# A nanobody against a rice RNA-polymerase-subunit kinase

The starting design was a 125-residue nanobody (VHH), modelled against an RNA-polymerase-subunit kinase from Oryza, possibly just one domain of it. All structures and binding effects described here were computed rather than measured.

Target sequence: MKPAGKPYDLCRPGTLPYTSPEQLAGNRCYGPAVDMWALGCIMGELLTGAPLFGGDMTEKELLADLTANLCDQLKELLYDVLPELSPAAREVLSGLLAFDPEKRMTAVEALEHRWFADEPKKAEFPGFA

Starting nanobody: QVQLQESGGGLVQAGGSLRLSCAASGRTRFIRAMGWFRQAPGKEREFVAAILFYDGSTKYVDSVKGRFTISRDNSKNTVYLEMNSLKPEDTAVYYCGAAYIANDYILTPEGINYWGQGTQVTVSS

Predicted structure:
């Protein structure tokens, strides 16, 4: 297998429902923010019972849809589809599904988020507090 | 935000066939399942059939298996119930339902987020 194929192999399209906007645009094929988007897609799928995005779309159609509509899609998801979701869970899901990878919730931010705290009476992820 | 319109009901002789249609409109992006329930006079609304949009899988109440077929068209906003070998006990108002959550809760009325107005099916002996 020749090395020239390696970057292309890392961007394989077989995971369309979990593919981030920057991957669809060809701007970034992998990395921490790409993984956090996929985590948001998995979280939404577990909450709703089906993939959030993709469906019968091509990569080009999905990119266009997310570019134009993701903000409105997230409002519908959080308030019409999942109206009983806690404010903390809404922050996590919307943070993971931020269109801009530079604004997307990081793994550190997610792990420190109050939604994951079993004991909210203690502000205790602090290993540093 | 979602409207459901049923059509195709009517009067039919036992052993006959009908095709019900349900068209969904409005904010349908996150509808994950649609299905049919029925209600005979004096009875509770009961599950008949459902289709899960992601994988196309179908579910049926035992009394209609082999006789009824649920399907969805390419528009993904319309589902059909093909009802064959109809029996007098199939007589009911048939309601289309749509759900945001694609799990076994859709087999009960409580799992349905939007309902149509219903269409009468009458099967004479």

Residues are numbered sequentially along each chain, without an antibody numbering scheme.

CDR1 lay against a helical, largely acidic surface of the target. Its Arg27 formed salt bridges with Glu76 and Asp80, its Arg29 paired with Asp65 and rested on Gln73, and its Phe30 packed against Gln73, Glu76, Leu77 and Val81. Its Arg32 reached a target loop, touching Ala50 and hydrogen-bonding to the backbone of Pro51 and Leu52.

In CDR2, Tyr54 sat on the target's Pro51, while framework Lys76 paired with the target's Asp56. In CDR3, Tyr100 covered the target's Asp80 and Val81, Ile101 leaned on Thr48, and Ala102 made a backbone-to-backbone hydrogen bond with that threonine.

Each step mutated the best nanobody so far, the incumbent, and was compared with it.

## Step 1: Arg32 to Met

Predicted binding was reduced after Arg32 to Met. Methionine is long and flexible, but cannot donate the hydrogen bonds that arginine made to the backbone of the target's Pro51 and Leu52. The variant could not be placed reliably on the target, so a need for a polar group here was only an inference.

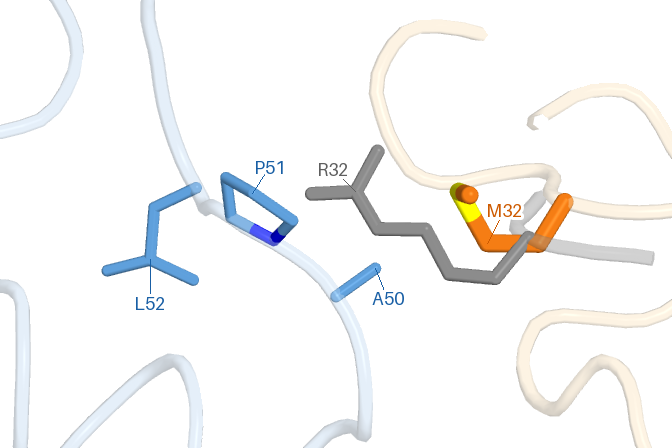
Arg32 to Met beside Ala50, Pro51 and Leu52, with the old side chain gray, the new one orange and target residues blue. Each close-up shows one of several predicted models, with close polar atoms joined by dashes; the text counts only contacts that most of the models share.

## Step 2: Arg29 to Gly

Arg29 to Gly impaired binding in the prediction. Glycine removed the side chain that had paired with the target's Asp65 and lain against Gln73, and may also have loosened CDR1. No dependable model of the complex emerged to separate these effects.

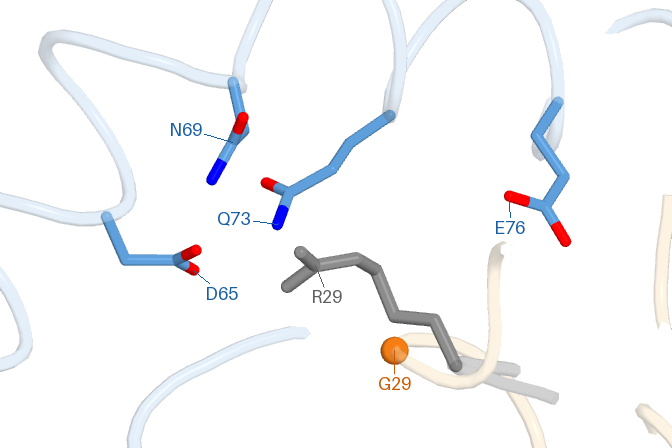
Arg29 to Gly, with the target's Asp65, Asn69, Gln73 and Glu76.

## Step 3: Arg29 to Asn

Computed binding after Arg29 to Asn was about the same, and the incumbent stayed. Asparagine cannot form a salt bridge with the target's Asp65, so the lost charge alone seemed insufficient to explain the glycine result. This variant's placement was also uncertain, leaving asparagine's contacts unknown.

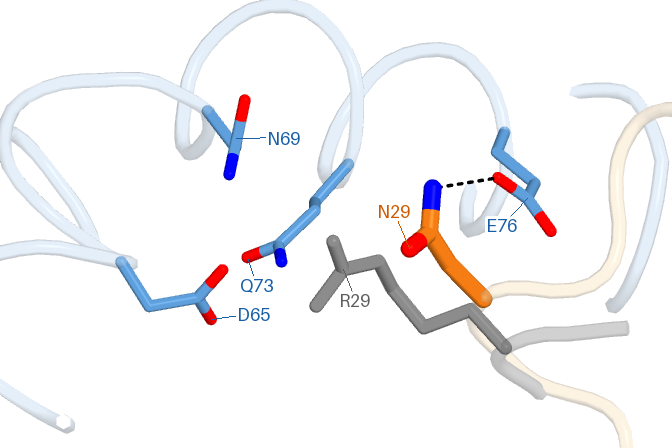
Arg29 to Asn, with the target's Asp65, Asn69, Gln73 and Glu76.

## Step 4: Phe53 to Leu

Of the incumbent and the Phe53 to Leu variant, the variant was predicted to be by far the better binder. Neither side chain at this CDR2 position touched the target consistently. Elsewhere, Ala102 gained packing against the target's Gly49, while Arg27 lost its salt bridge to Asp80 and Arg32 its hydrogen bond to the target's Leu52.

These changes did not explain so large a gain, though the smaller leucine may have let the loops settle differently. Leu53 was carried forward.

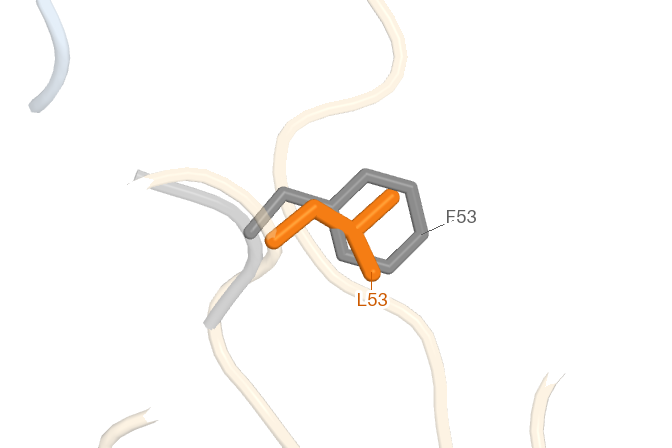
Phe53 to Leu, with no target residue close enough to be drawn.

## Step 5: Tyr54 to Pro

The Tyr54 to Pro variant was impaired in predicted binding. In the incumbent, this CDR2 ring lay over the target's Ala50 and Pro51, and aromatic rings often stack well on proline. The replacement kept no lasting contact, the nanobody shifted, and Ala102 lost its packing on the target's Gly49. Both the missing ring and proline's restricted backbone could have contributed.

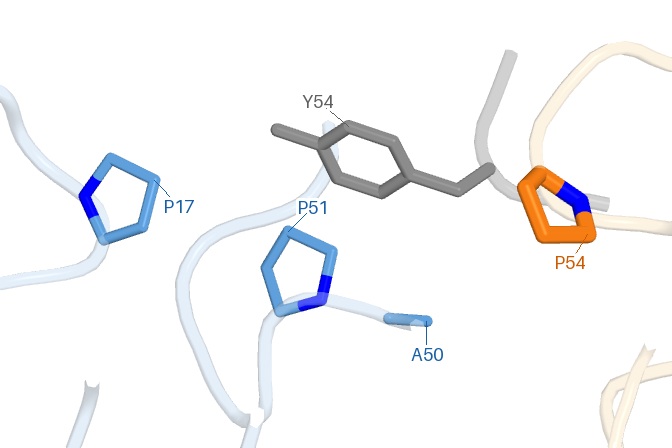
Tyr54 to Pro, with the target's Pro17, Ala50 and Pro51.

## Step 6: Leu52 to Val and Tyr100 to Arg

Modelled binding fell after Leu52 to Val and Tyr100 to Arg. The nanobody's Leu52, in CDR2, had packed on the target's Phe128, a contact valine did not keep. Arg100 still touched the target's Val81, but replaced tyrosine's packing on Asp80 with a hydrogen bond to its backbone, without forming a salt bridge. Tyr54 gained contact with the target's Gly55. Neither mutation could be blamed individually.

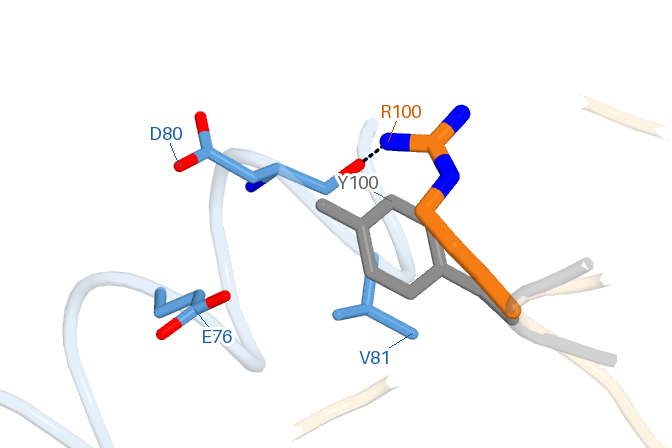
Tyr100 to Arg, with the target's Glu76, Asp80 and Val81.

## Step 7: Leu52 to Ile

Leu52 to Ile made little difference to predicted binding and was not kept. Like valine, isoleucine branches close to the backbone, and it too lost touch with the target's Phe128. That contact therefore seemed dispensable. This cast some suspicion on Arg100 in step 6, although valine's smaller size could also have mattered.

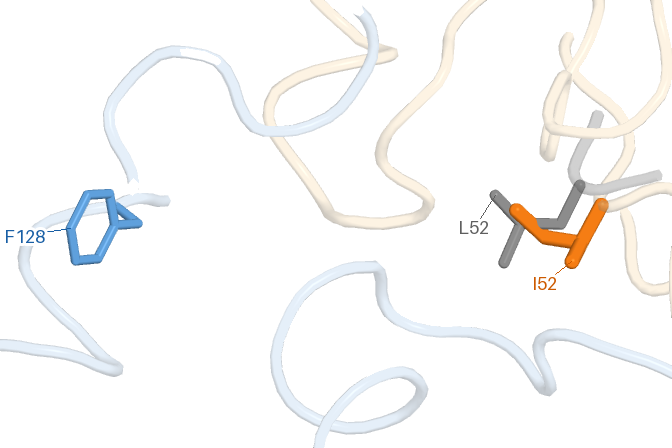
The nanobody's Leu52 to Ile, with the target's Phe128.

## Step 8: Arg27 to Lys

Expected binding after Arg27 to Lys was essentially unchanged, so arginine stayed. Arginine had packed and paired with the target's Glu76, whereas lysine formed a salt bridge with Asp80, one helical turn along. The nanobody's Lys76 also regained its salt bridge to the target's Asp56. The acidic helix apparently accepted either positive side chain.

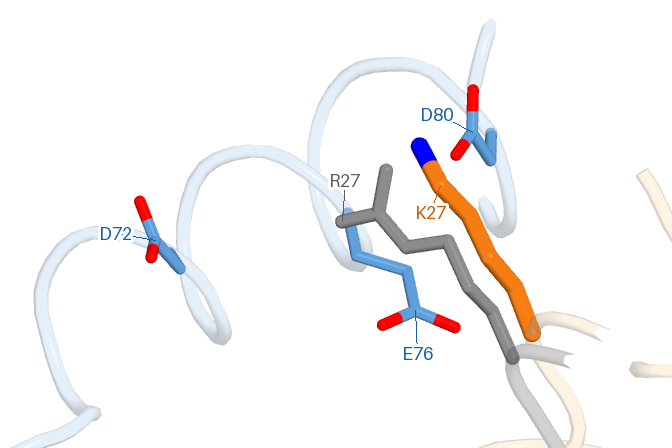
Arg27 to Lys, with the target's Asp72, Glu76 and Asp80.

## Step 9: Lys59 to Phe

Between the incumbent and the Lys59 to Phe variant, neither was clearly the better predicted binder. This CDR2 lysine had only grazed the target's Phe128. Two phenylalanines can pack together, but the new ring found no stable contact, suggesting that the position was peripheral. Lysine was retained.

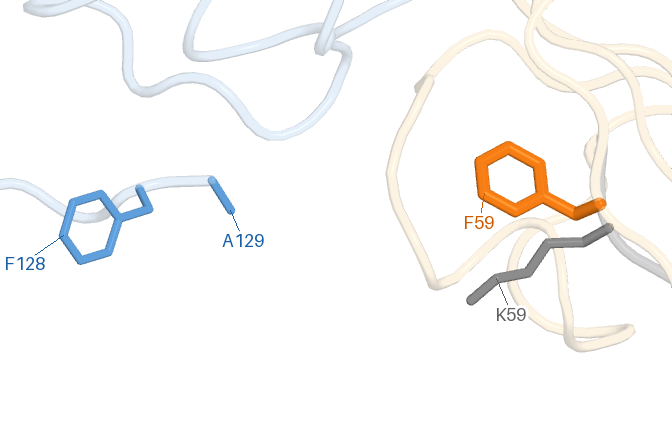
Lys59 to Phe, with the target's Phe128 and Ala129.

## Step 10: Arg27 to Tyr and Leu52 to Gln

The variant combining Arg27 to Tyr and Leu52 to Gln was severely impaired in computed binding. Tyrosine removed the charge that had paired with the target's Glu76, and glutamine put a polar group where leucine had met Phe128. The complex could not be modelled with confidence. Earlier tolerated replacements had preserved charge at 27 and hydrophobicity at 52, so either departure could have been responsible.

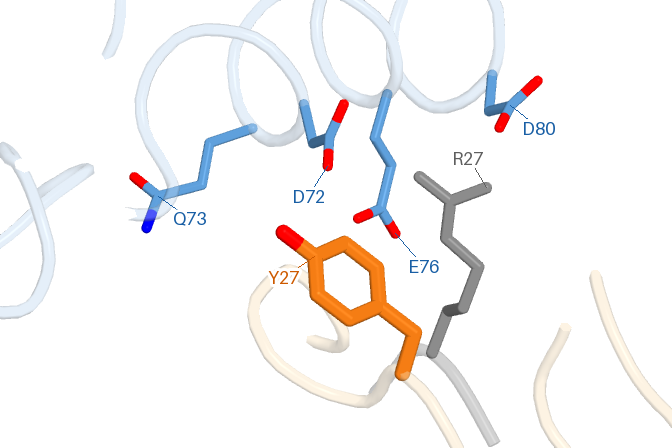
Arg27 to Tyr, with the target's Asp72, Gln73, Glu76 and Asp80.

## Step 11: Asn103 to Asp

Binding was predicted to decline after Asn103 to Asp. The CDR3 asparagine had rested on the target's Pro126, and aspartate did not hold that contact. Since the two are nearly the same shape, the likely cause was the negative charge, which is costly to shield from water against a nonpolar ring.

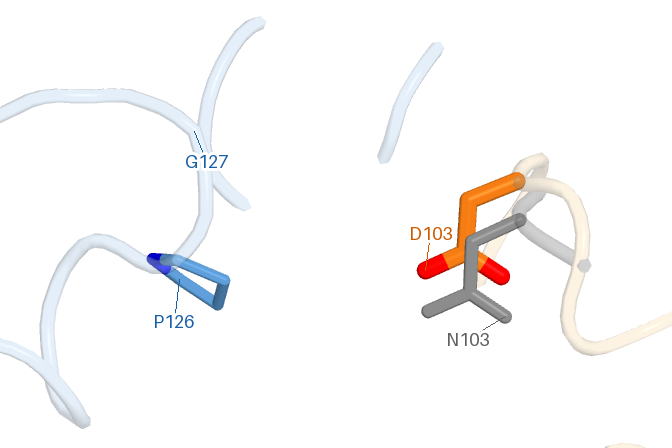
Asn103 to Asp, with the target's Pro126 and Gly127.

## Step 12: Arg32 to Asp

Arg32 to Asp greatly impaired predicted binding. The incumbent's arginine packed on the target's Ala50 and hydrogen-bonded to the backbone of Pro51. Aspartate cannot donate such a bond and would plausibly be repelled by backbone carbonyl oxygens, though no trustworthy placement was found to support this.

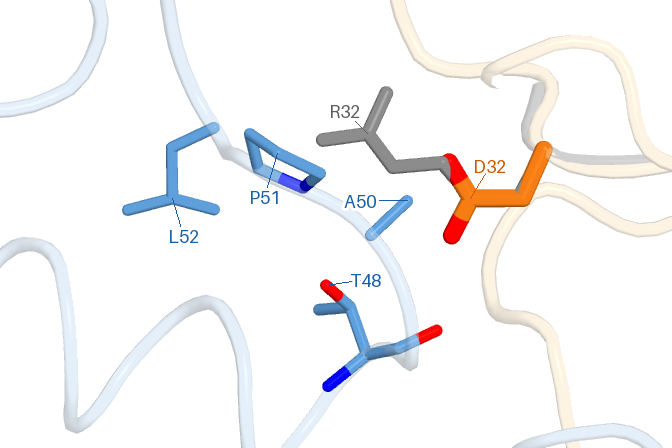
Arg32 to Asp, with the variant laid onto the earlier design's pose beside the target's Thr48, Ala50, Pro51 and Leu52.

## Step 13: Arg32 to Asn and Ile112 to Met

Predicted binding after Arg32 to Asn and Ile112 to Met was much stronger. Asn32 kept the packing on the target's Ala50 without the hydrogen bond to Pro51. Position 112, in CDR3, had no consistent target contact before or after, and the nanobody's Lys76 recovered its salt bridge to the target's Asp56.

Arginine's hydrogen bond was thus not essential. A compact, neutral amide may have suited the loop better than methionine or aspartate, or Met112 may have helped indirectly by reshaping CDR3. Neither mutation was tested alone, and both were carried forward.

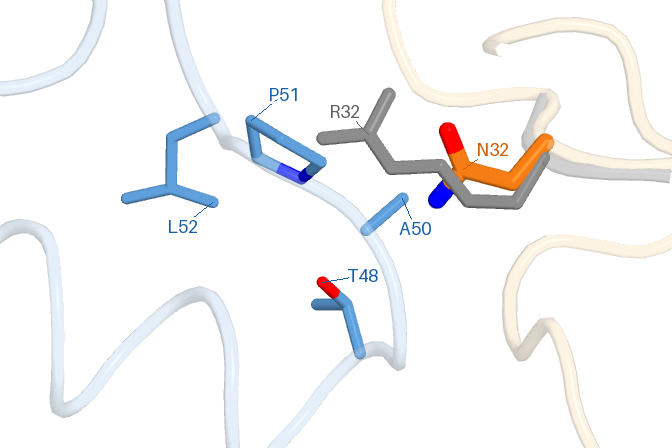
Arg32 to Asn, with the target's Thr48, Ala50, Pro51 and Leu52.

## Step 14: Ile101 to Phe

Against the Ile101 to Phe variant, the incumbent was much the better binder in the prediction. Phenylalanine kept isoleucine's contact with the target's Thr48 and also reached Leu82. The extra contact may have reflected crowding, with a rigid ring fitting poorly next to Ala102 and its backbone hydrogen bond.

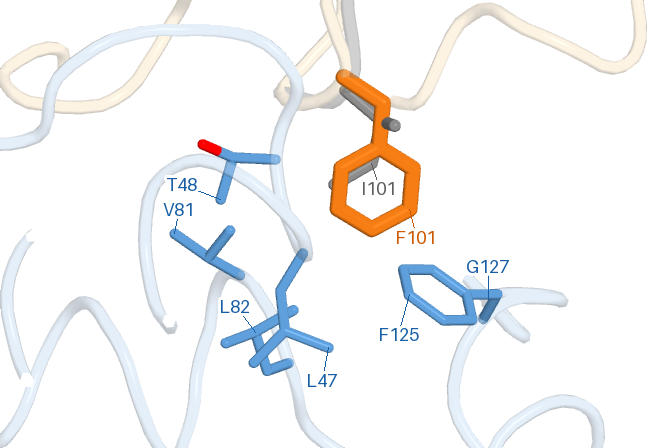
Ile101 to Phe, with the target's Leu47, Thr48, Val81, Leu82 and Phe125.

## Step 15: Arg29 to Leu and Phe30 to His

The Arg29 to Leu and Phe30 to His variant was heavily impaired in modelled binding. Leu29 still lay on the target's Gln73 but lost the salt bridge to Asp65. His30 hydrogen-bonded to the Gln73 backbone and still packed on Glu76, Leu77 and Val81.

A more polar ring may have suited the hydrophobic Leu77 and Val81 poorly. The tolerance of asparagine at 29 hinted that histidine was the larger problem, but leucine's share remained unknown.

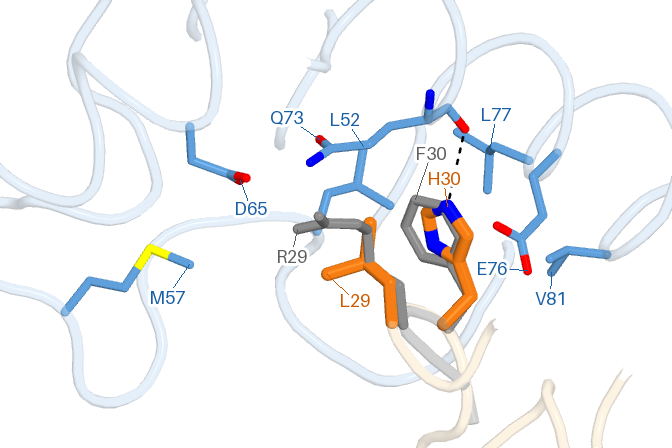
Phe30 to His and Arg29 to Leu, with target residues including Asp65, Gln73, Glu76, Leu77 and Val81.

## Step 16: Ile101 to Val

Computed binding was reduced after Ile101 to Val. Valine still packed on the target's Thr48 but, being one carbon smaller, presumably filled the space less well. Together with the phenylalanine result, this suggested a site sensitive to size and shape.

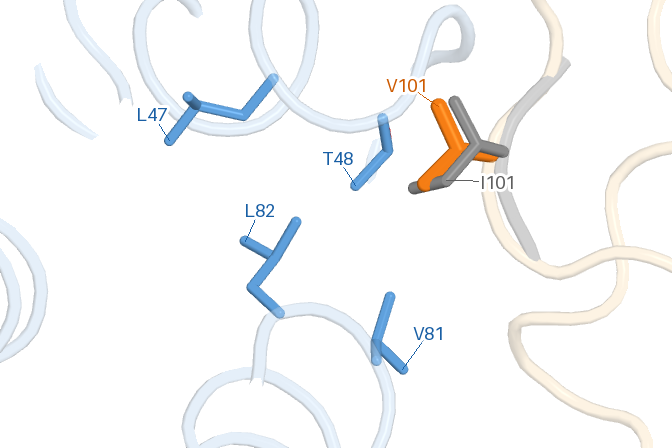
Ile101 to Val, with the target's Leu47, Thr48, Val81 and Leu82.

## The final design and what the target wants

The best design was the incumbent from step 13, carrying Arg32 to Asn, Phe53 to Leu and Ile112 to Met. It was predicted to bind far better than the start, with moderate confidence in the modelled interface.

Final nanobody: QVQLQESGGGLVQAGGSLRLSCAASGRTRFINAMGWFRQAPGKEREFVAAILLYDGSTKYVDSVKGRFTISRDNSKNTVYLEMNSLKPEDTAVYYCGAAYIANDYILTPEGMNYWGQGTQVTVSS

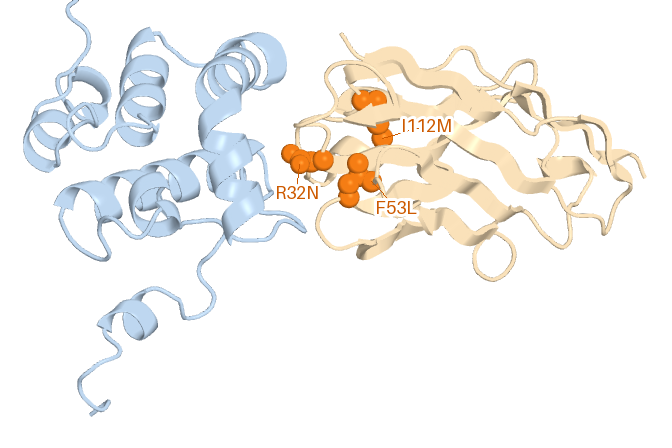
The whole final complex, with the target pale blue, the nanobody pale orange and the side chains that differ from the start as orange spheres.

Along the target's helical surface, the predictions favored a positive side chain at nanobody position 27, facing Glu76 or Asp80. They also supported keeping Phe30 on Leu77 and Val81, and Tyr100 on Asp80 and Val81, although those rings were only replaced in double mutants. Arg29 paired with the target's Asp65, but its charge appeared negotiable.

Around the target's Thr48 to Pro51, the predictions favored Ile101 on Thr48 and Tyr54 on Pro51, with Ala102 supplying a backbone hydrogen bond. They favored the compact, neutral Asn32 on Ala50, at least together with Met112. Framework Lys76 paired with the target's Asp56, while contact with Phe128 seemed to add little. Leu53 helped without steadily touching the target, so positions behind the interface also deserved attention.

On the nanobody, the predictions argued against aspartate at 32 or 103, methionine at 32, glycine at 29, proline at 54, and either phenylalanine or valine at 101. They also disfavored all three pairs tried: Val52 with Arg100, Tyr27 with Gln52, and Leu29 with His30.